The starting design is an 80-residue minibinder that sits against a peptidase, pairing its first strand with a target strand and resting its first helix on a target helix.

Target sequence: MRGTDVTINTADDQAQRRSTITHELVHDERQVFPRDRVLRAREERTVETIAARRLITLEALADALRWTRHEREAAAELWVDVPMLVTFIQSMTDAERDWLNAVLADD

Starting design: SPGGVTLIIDIREEGDRAVTTDRVDGREVGIVTEPRDDFVALLHALALADDAQEILALLRANPRYREGMAEALARRLAAR

The predicted pose of the binder on its target:
Amino acid sequence: MRGTDVTINTADDQAQRRSTITHELVHDERQVFPRDRVLRAREERTVETIAARRLITLEALADALRWTRHEREAAAELWVDVPMLVTFIQSMTDAERDWLNAVLADD
Amino acid sequence: SPGGVTLIIDIREEGDRAVTTDRVDGREVGIVTEPRDDFVALLHALALADDAQEILALLRANPRYREGMAEALARRLAAR
């Protein structure tokens, strides 16, 4: 037996629902359900990163950051919750950070 | 949250089928067996829903008629 769950609150906005369901779809695709607390935490981080990369492109992030540096506003522009945006940013490679800084550098 | 209805879909995959246990605000309201691809399509649609009424419509349109979850959700929305 393999399992996960999907939890949806109808008061959540579309950005939250998108983020939550994508996270659970990644769990469903991976089928990795460790019982060990440390391994579960690692799996959650892996799932978060995969979900973030699915929902956010580097180009879309650049577009959002051109008009706002407030993370809540940027997350809303990207149609994700704030934790998802933070996960994407934390997962960026040096090359991606260099690219982003270059395209935002018109000051 | 105090402002919304919590829907939980507990998923168990068995081959090419999804067996789901549906809960509304903690109460089990149904068990659905359907092709895995149909369930995944439902999840993609739910991710894009604008509000609770659209979620209800999607549950009602599901080929396996998630009647338990849909009826429980509809009852909760009408009580509001």

All structures and binding changes here are computed predictions, not lab measurements.

Binder V5, L7, I9 and I11 form backbone hydrogen bonds with target T10, I8, V6 and T4, respectively. From the binder's first helix, L43 lies against target V6 and L25, A47 meets target I21, and R36 makes a salt bridge with target D28. The backbones of binder L48 and A49 hydrogen-bond to target Q14 and R17. Every swap is in the binder, and each design is compared with the incumbent, the best design so far.

The predicted interface for A49Q is about as good as that of the starting design. This loop residue holds target R17 through its backbone, which glutamine does just as alanine did. The start remains the incumbent.

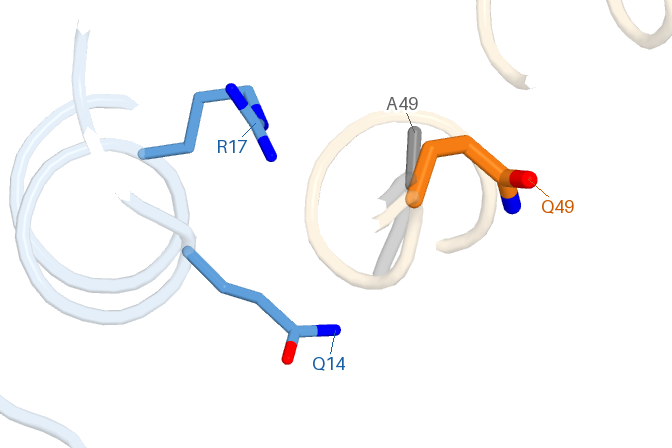
A49Q near target Q14 and R17, with the old side chain gray, the new one orange and target residues blue. In every panel, a dashed line is a polar contact in that particular model; the text counts only contacts that most of the models share.

What L7E does to predicted binding is reduce it sharply. Leucine pairs with target I8 along the strand and leans on target T10, whereas the glutamate design has no reliable pose. A charge may be hard to accommodate in this packed spot, and L7 stays.

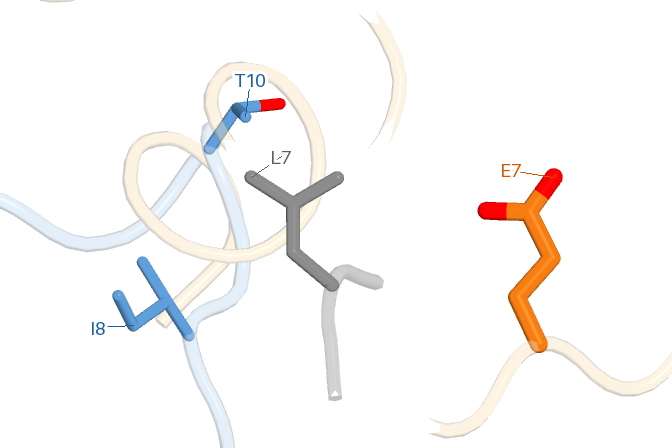
L7E laid onto the earlier pose, beside target I8 and T10.

The complex bearing V5Y and R12W is predicted to be looser than the incumbent's. Binder V5 hydrogen-bonds to target T10 from the loop before the strand, and R12, on the strand, touches target M1. The new design cannot be placed with confidence, so its contacts explain nothing, and neither swap can be singled out. Both are dropped.

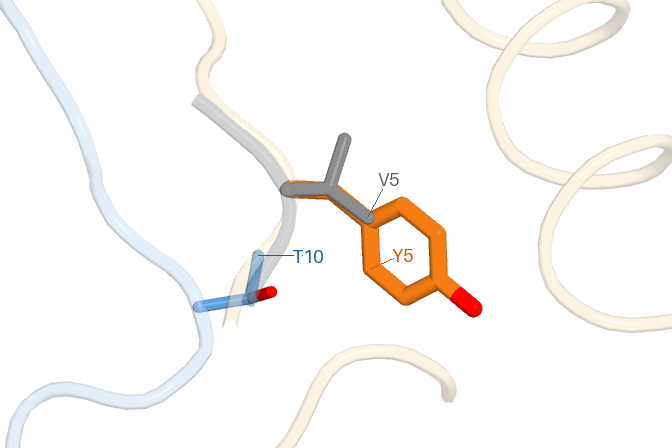
V5Y beside target T10.

The bottom line on V5G is much poorer predicted binding. Valine's hydrogen bonds to target T10 use its backbone, so glycine could in principle keep them, yet no dependable pose emerges. Glycine's flexibility may unsettle the entry to the strand, and valine is retained.

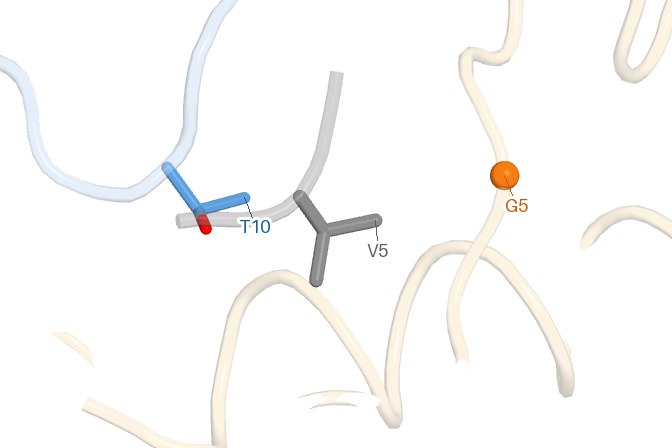
V5G laid onto the earlier pose, next to target T10.

The L43I swap is neutral for predicted affinity. In the first helix, isoleucine keeps target L25 and trades target V6 for I21, while binder L48 picks up target W79. One hydrophobic arrangement seems as good as the other, and the incumbent stands.

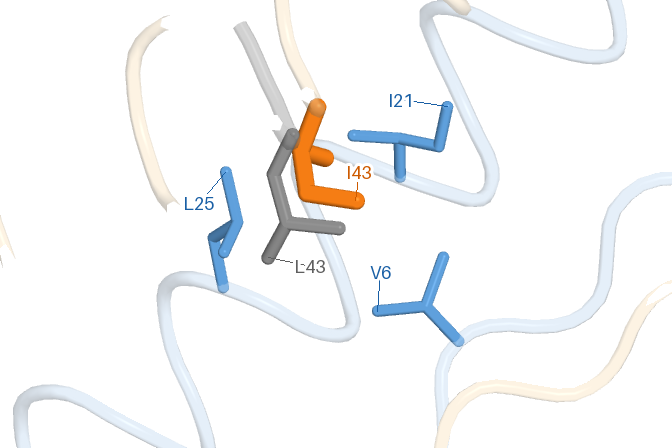
L43I among target V6, I21 and L25.

With L48Y, the modelled interface is likely equal to the incumbent's. At the end of the first helix, tyrosine preserves the backbone bond to target Q14 and adds both packing and a hydrogen bond with target R18. The extra contacts bring no evident advantage, so leucine stays.

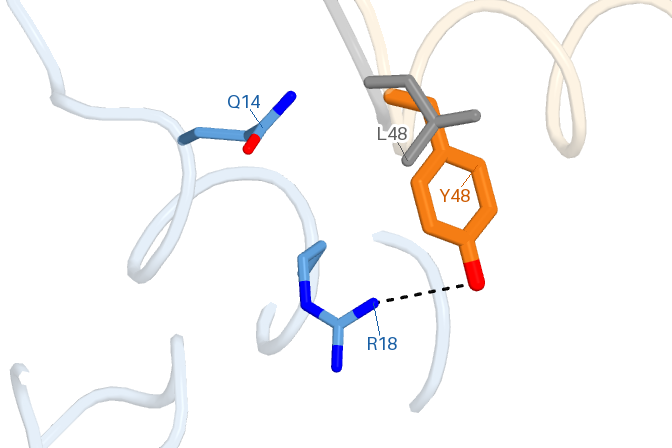
L48Y with target Q14 and R18.

S1T does essentially nothing to predicted binding. The binder's first residue has no lasting contact as serine and rests on target N9 as threonine, while the backbone of binder A49 gains a bond to target Q14. A chain end may be too mobile to contribute much, and the swap is not kept.

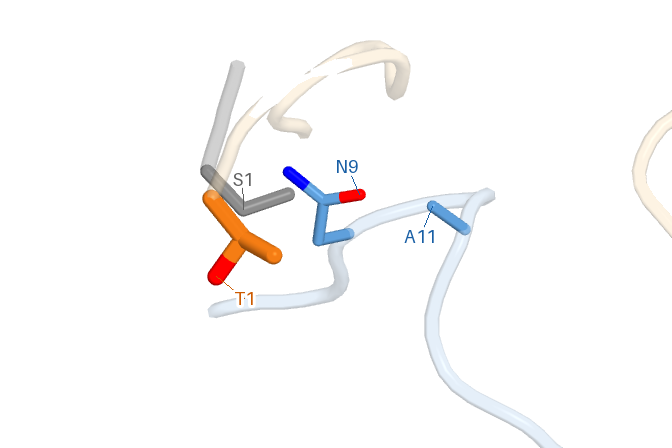
S1T near target N9 and A11.

The complex bearing I9F is predicted to be far tighter than the incumbent's. Both residues pair with the backbone of target V6, but phenylalanine also packs against that valine. Binder D10, E13 and V40 gain packing with target D5, D28 and L25, respectively, although binder I11 loses its packing with target T4, as does A47 with target I21. The larger ring plausibly fills space beside the paired strands and reseats its neighbours. This design becomes the incumbent.

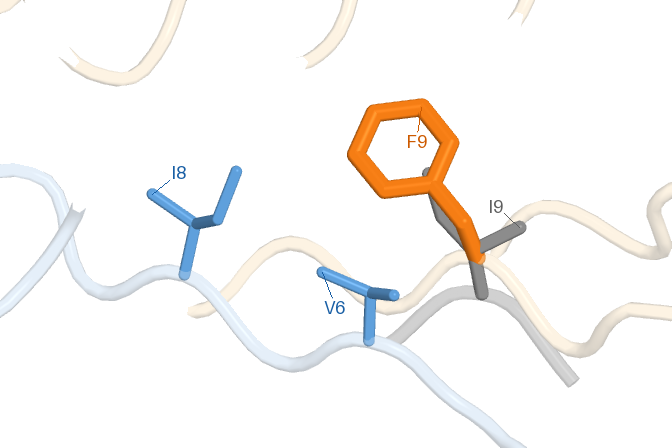
I9F alongside target V6 and I8.

For L43V, the bottom line is that predicted binding is unaffected. Valine reaches target V6, I21 and L25, as leucine now does, and binder F39 and H44 add contacts with target V6 and L25. These helix neighbours may make up for the smaller side chain. L43 remains.

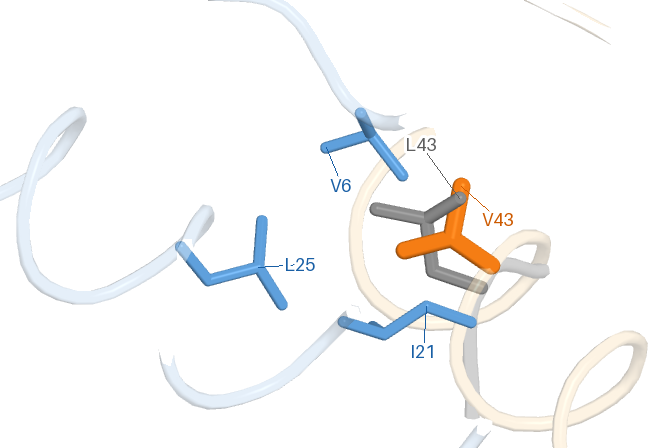
L43V facing target V6, I21 and L25.

Together, V5A and L7F reduce predicted affinity. Both positions keep their backbone bonds, and the new ring lies against target I8 and T10. Other contacts shift both ways: target I21, for example, gains binder A47 but loses binder L43, and binder D10 comes off target D5. The cost cannot be assigned to either swap, and neither is kept.

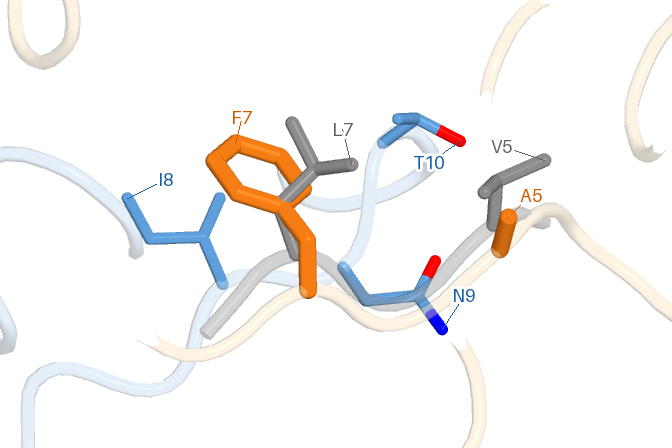
V5A and L7F along target I8, N9 and T10.

The computed interface for L73A is better than the incumbent's. Leucine, in the binder's third helix, only grazes target T10, and alanine has no persistent target contact. Binder I55, in the second helix, gains packing against target R17, so removing bulk may let that helix settle closer. L73A joins I9F in the incumbent.

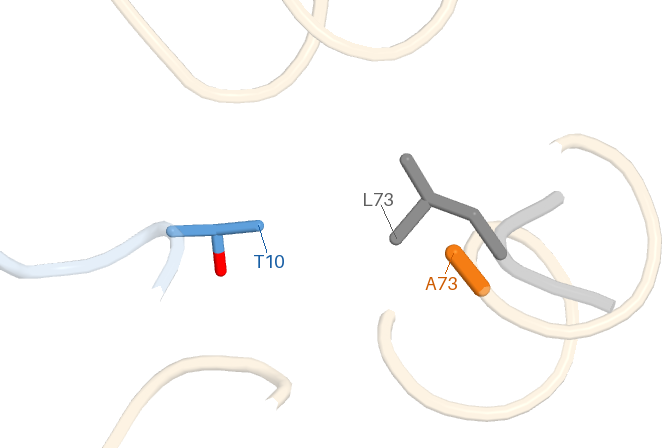
L73A near target T10.

What L48Y does to this incumbent is greatly reduce its predicted binding. Tyrosine again keeps the bond to target Q14 and engages target R18, but now gives up leucine's contact with target W79. Binder I11 also loses target D28, and binder D50 its hydrogen bond to target Q14. A swap that was neutral earlier is rejected here, perhaps because the reseated binder has less room for the ring.

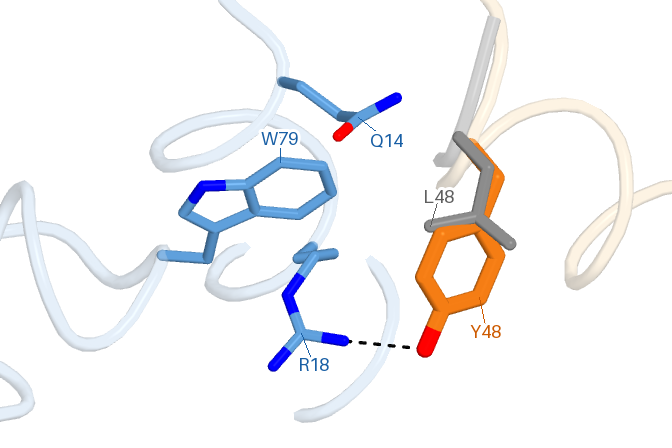
L48Y among target Q14, R18 and W79.

The modelled complex with D50E is likely no different in strength from the incumbent's. Aspartate hydrogen-bonds to target Q14 from the loop after the first helix, while the longer glutamate merely brushes target Q14 and R17. That bond appears dispensable by itself, and the incumbent is unchanged.

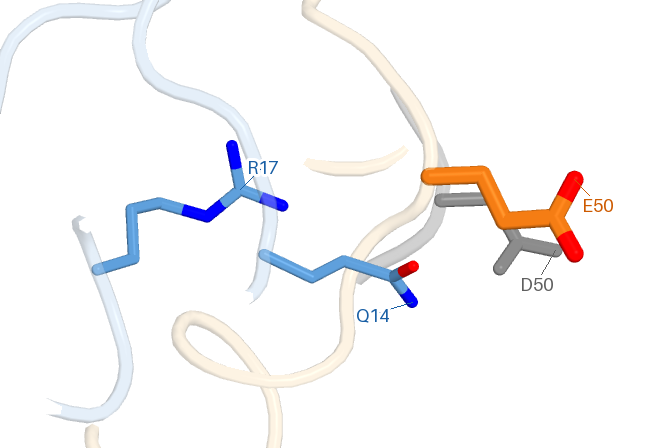
D50E beside target Q14 and R17.

The verdict on A47N is far poorer predicted binding. Alanine sits against target R18, where the helices meet. Asparagine keeps that contact, bonds to the same residue's backbone and reaches target I21, but binder I11 and E13 lose their packing with target D28, and binder V40 with target L25. The added bulk may lever the rest of the interface away, and alanine stays.

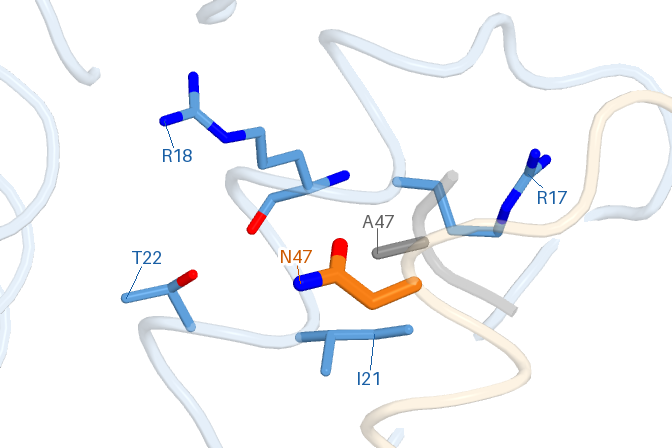
A47N against target R17, R18, I21 and T22.

The A47D and A49Y swaps together cut predicted affinity steeply. The two alanines supply packing with target R18 and a backbone bond to target R17, and their replacements leave no trustworthy pose. Crowding at binder position 47 would fit the A47N result, but the tyrosine may contribute too. Both are discarded.

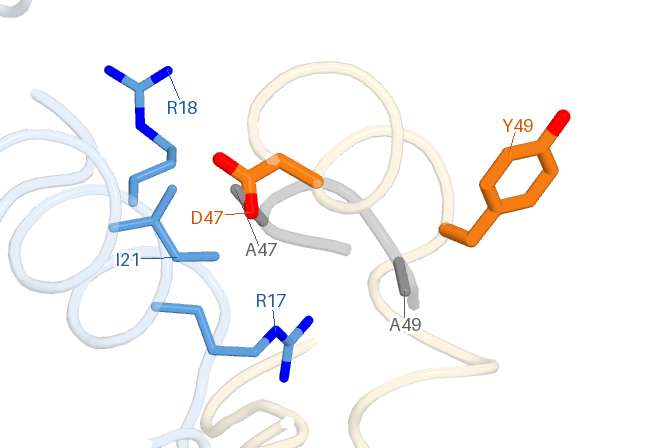
A47D and A49Y laid onto the earlier pose, near target R17, R18 and I21.

The predicted interface for I11L with E13R is better than the incumbent's. On the strand, leucine repeats isoleucine's contacts with target T4 and D28. Binder E13 puts a negative charge next to target D28, whereas arginine forms a salt bridge with it and a hydrogen bond to its backbone. Turning repulsion into attraction is a plausible reason, though neither swap is tested alone. Both carry forward.

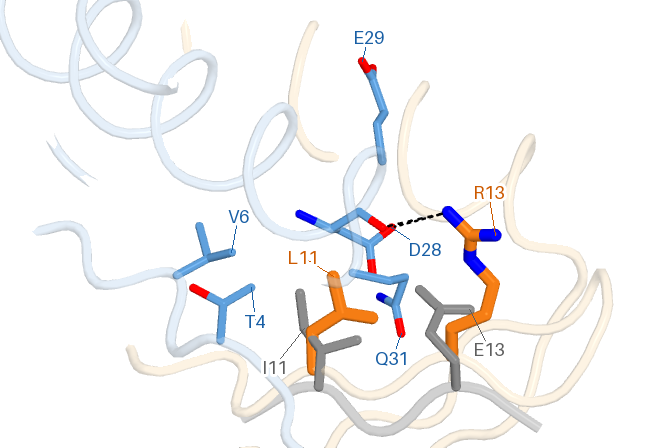
I11L and E13R with target T4, V6, D28, E29 and Q31.

The effect of V5L with A47Q is to reduce predicted binding. Leucine retains valine's backbone bonds to target T10. Glutamine keeps target R18, trades target R17 for I21 and hydrogen-bonds to target T22. The result is consistent with limited room at binder position 47, but the two effects cannot be separated, and the incumbent holds.

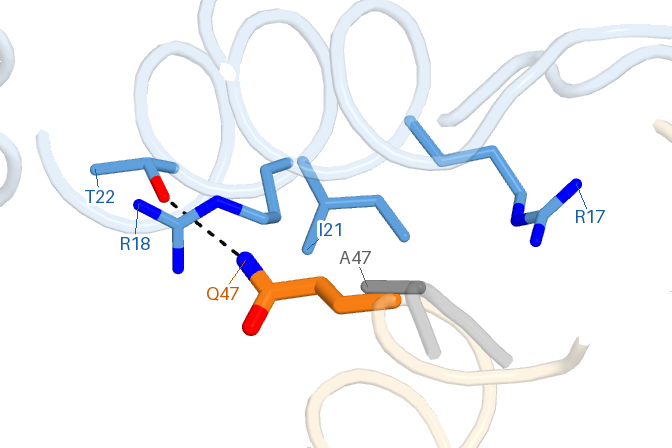
A47Q amid target R17, R18, I21 and T22.

The complex bearing L48S is expected to be about as tight as the incumbent's. Serine keeps the backbone bond to target Q14 and loses the packing with target W79, which suggests that losing W79 alone does not explain the second L48Y result. Leucine is retained.

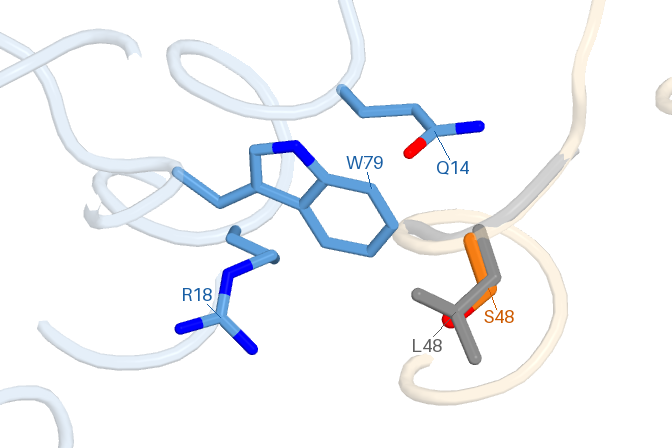
L48S near target Q14, R18 and W79.

The best design overall carries I9F, I11L, E13R and L73A. It is predicted to bind far better than the start, with a confidently modelled interface.

Final design: SPGGVTLIFDLRREGDRAVTTDRVDGREVGIVTEPRDDFVALLHALALADDAQEILALLRANPRYREGMAEAAARRLAAR

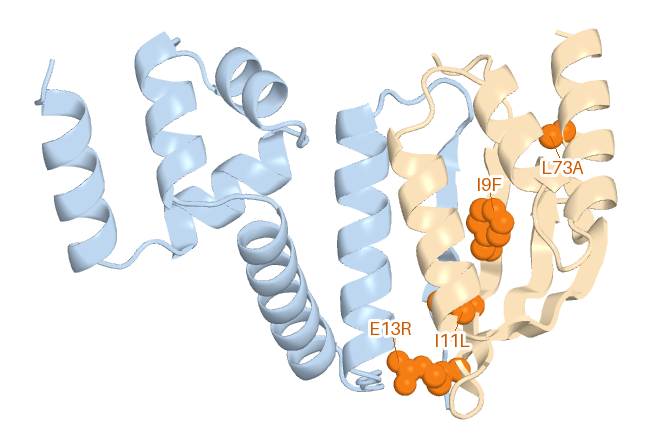
The final complex, with the target pale blue, the binder pale orange and side chains that differ from the start as orange spheres.

Against this target, the predictions favor a binder whose positions 5, 7, 9 and 11 pair with the backbone of target T10, I8, V6 and T4. They prefer valine at 5, leucine at 7 and phenylalanine at 9, where the ring covers target V6. Near target D28 they favor leucine at 11 combined with arginine at 13, alongside the salt bridge from binder R36. In the binder's helices, position 43 accepts leucine, isoleucine or valine against the target's hydrophobic patch, while alanine does best among the residues tried at 47 and 73. Binder positions 48 and 49 appear to hold target Q14 and R17 mainly through their backbones.

The predictions argue against glycine at binder position 5, glutamate at 7, larger polar side chains at 47, and tyrosine at 48 once I9F and L73A are present. An added local contact is no assurance of better predicted binding, especially when packing elsewhere is lost with it.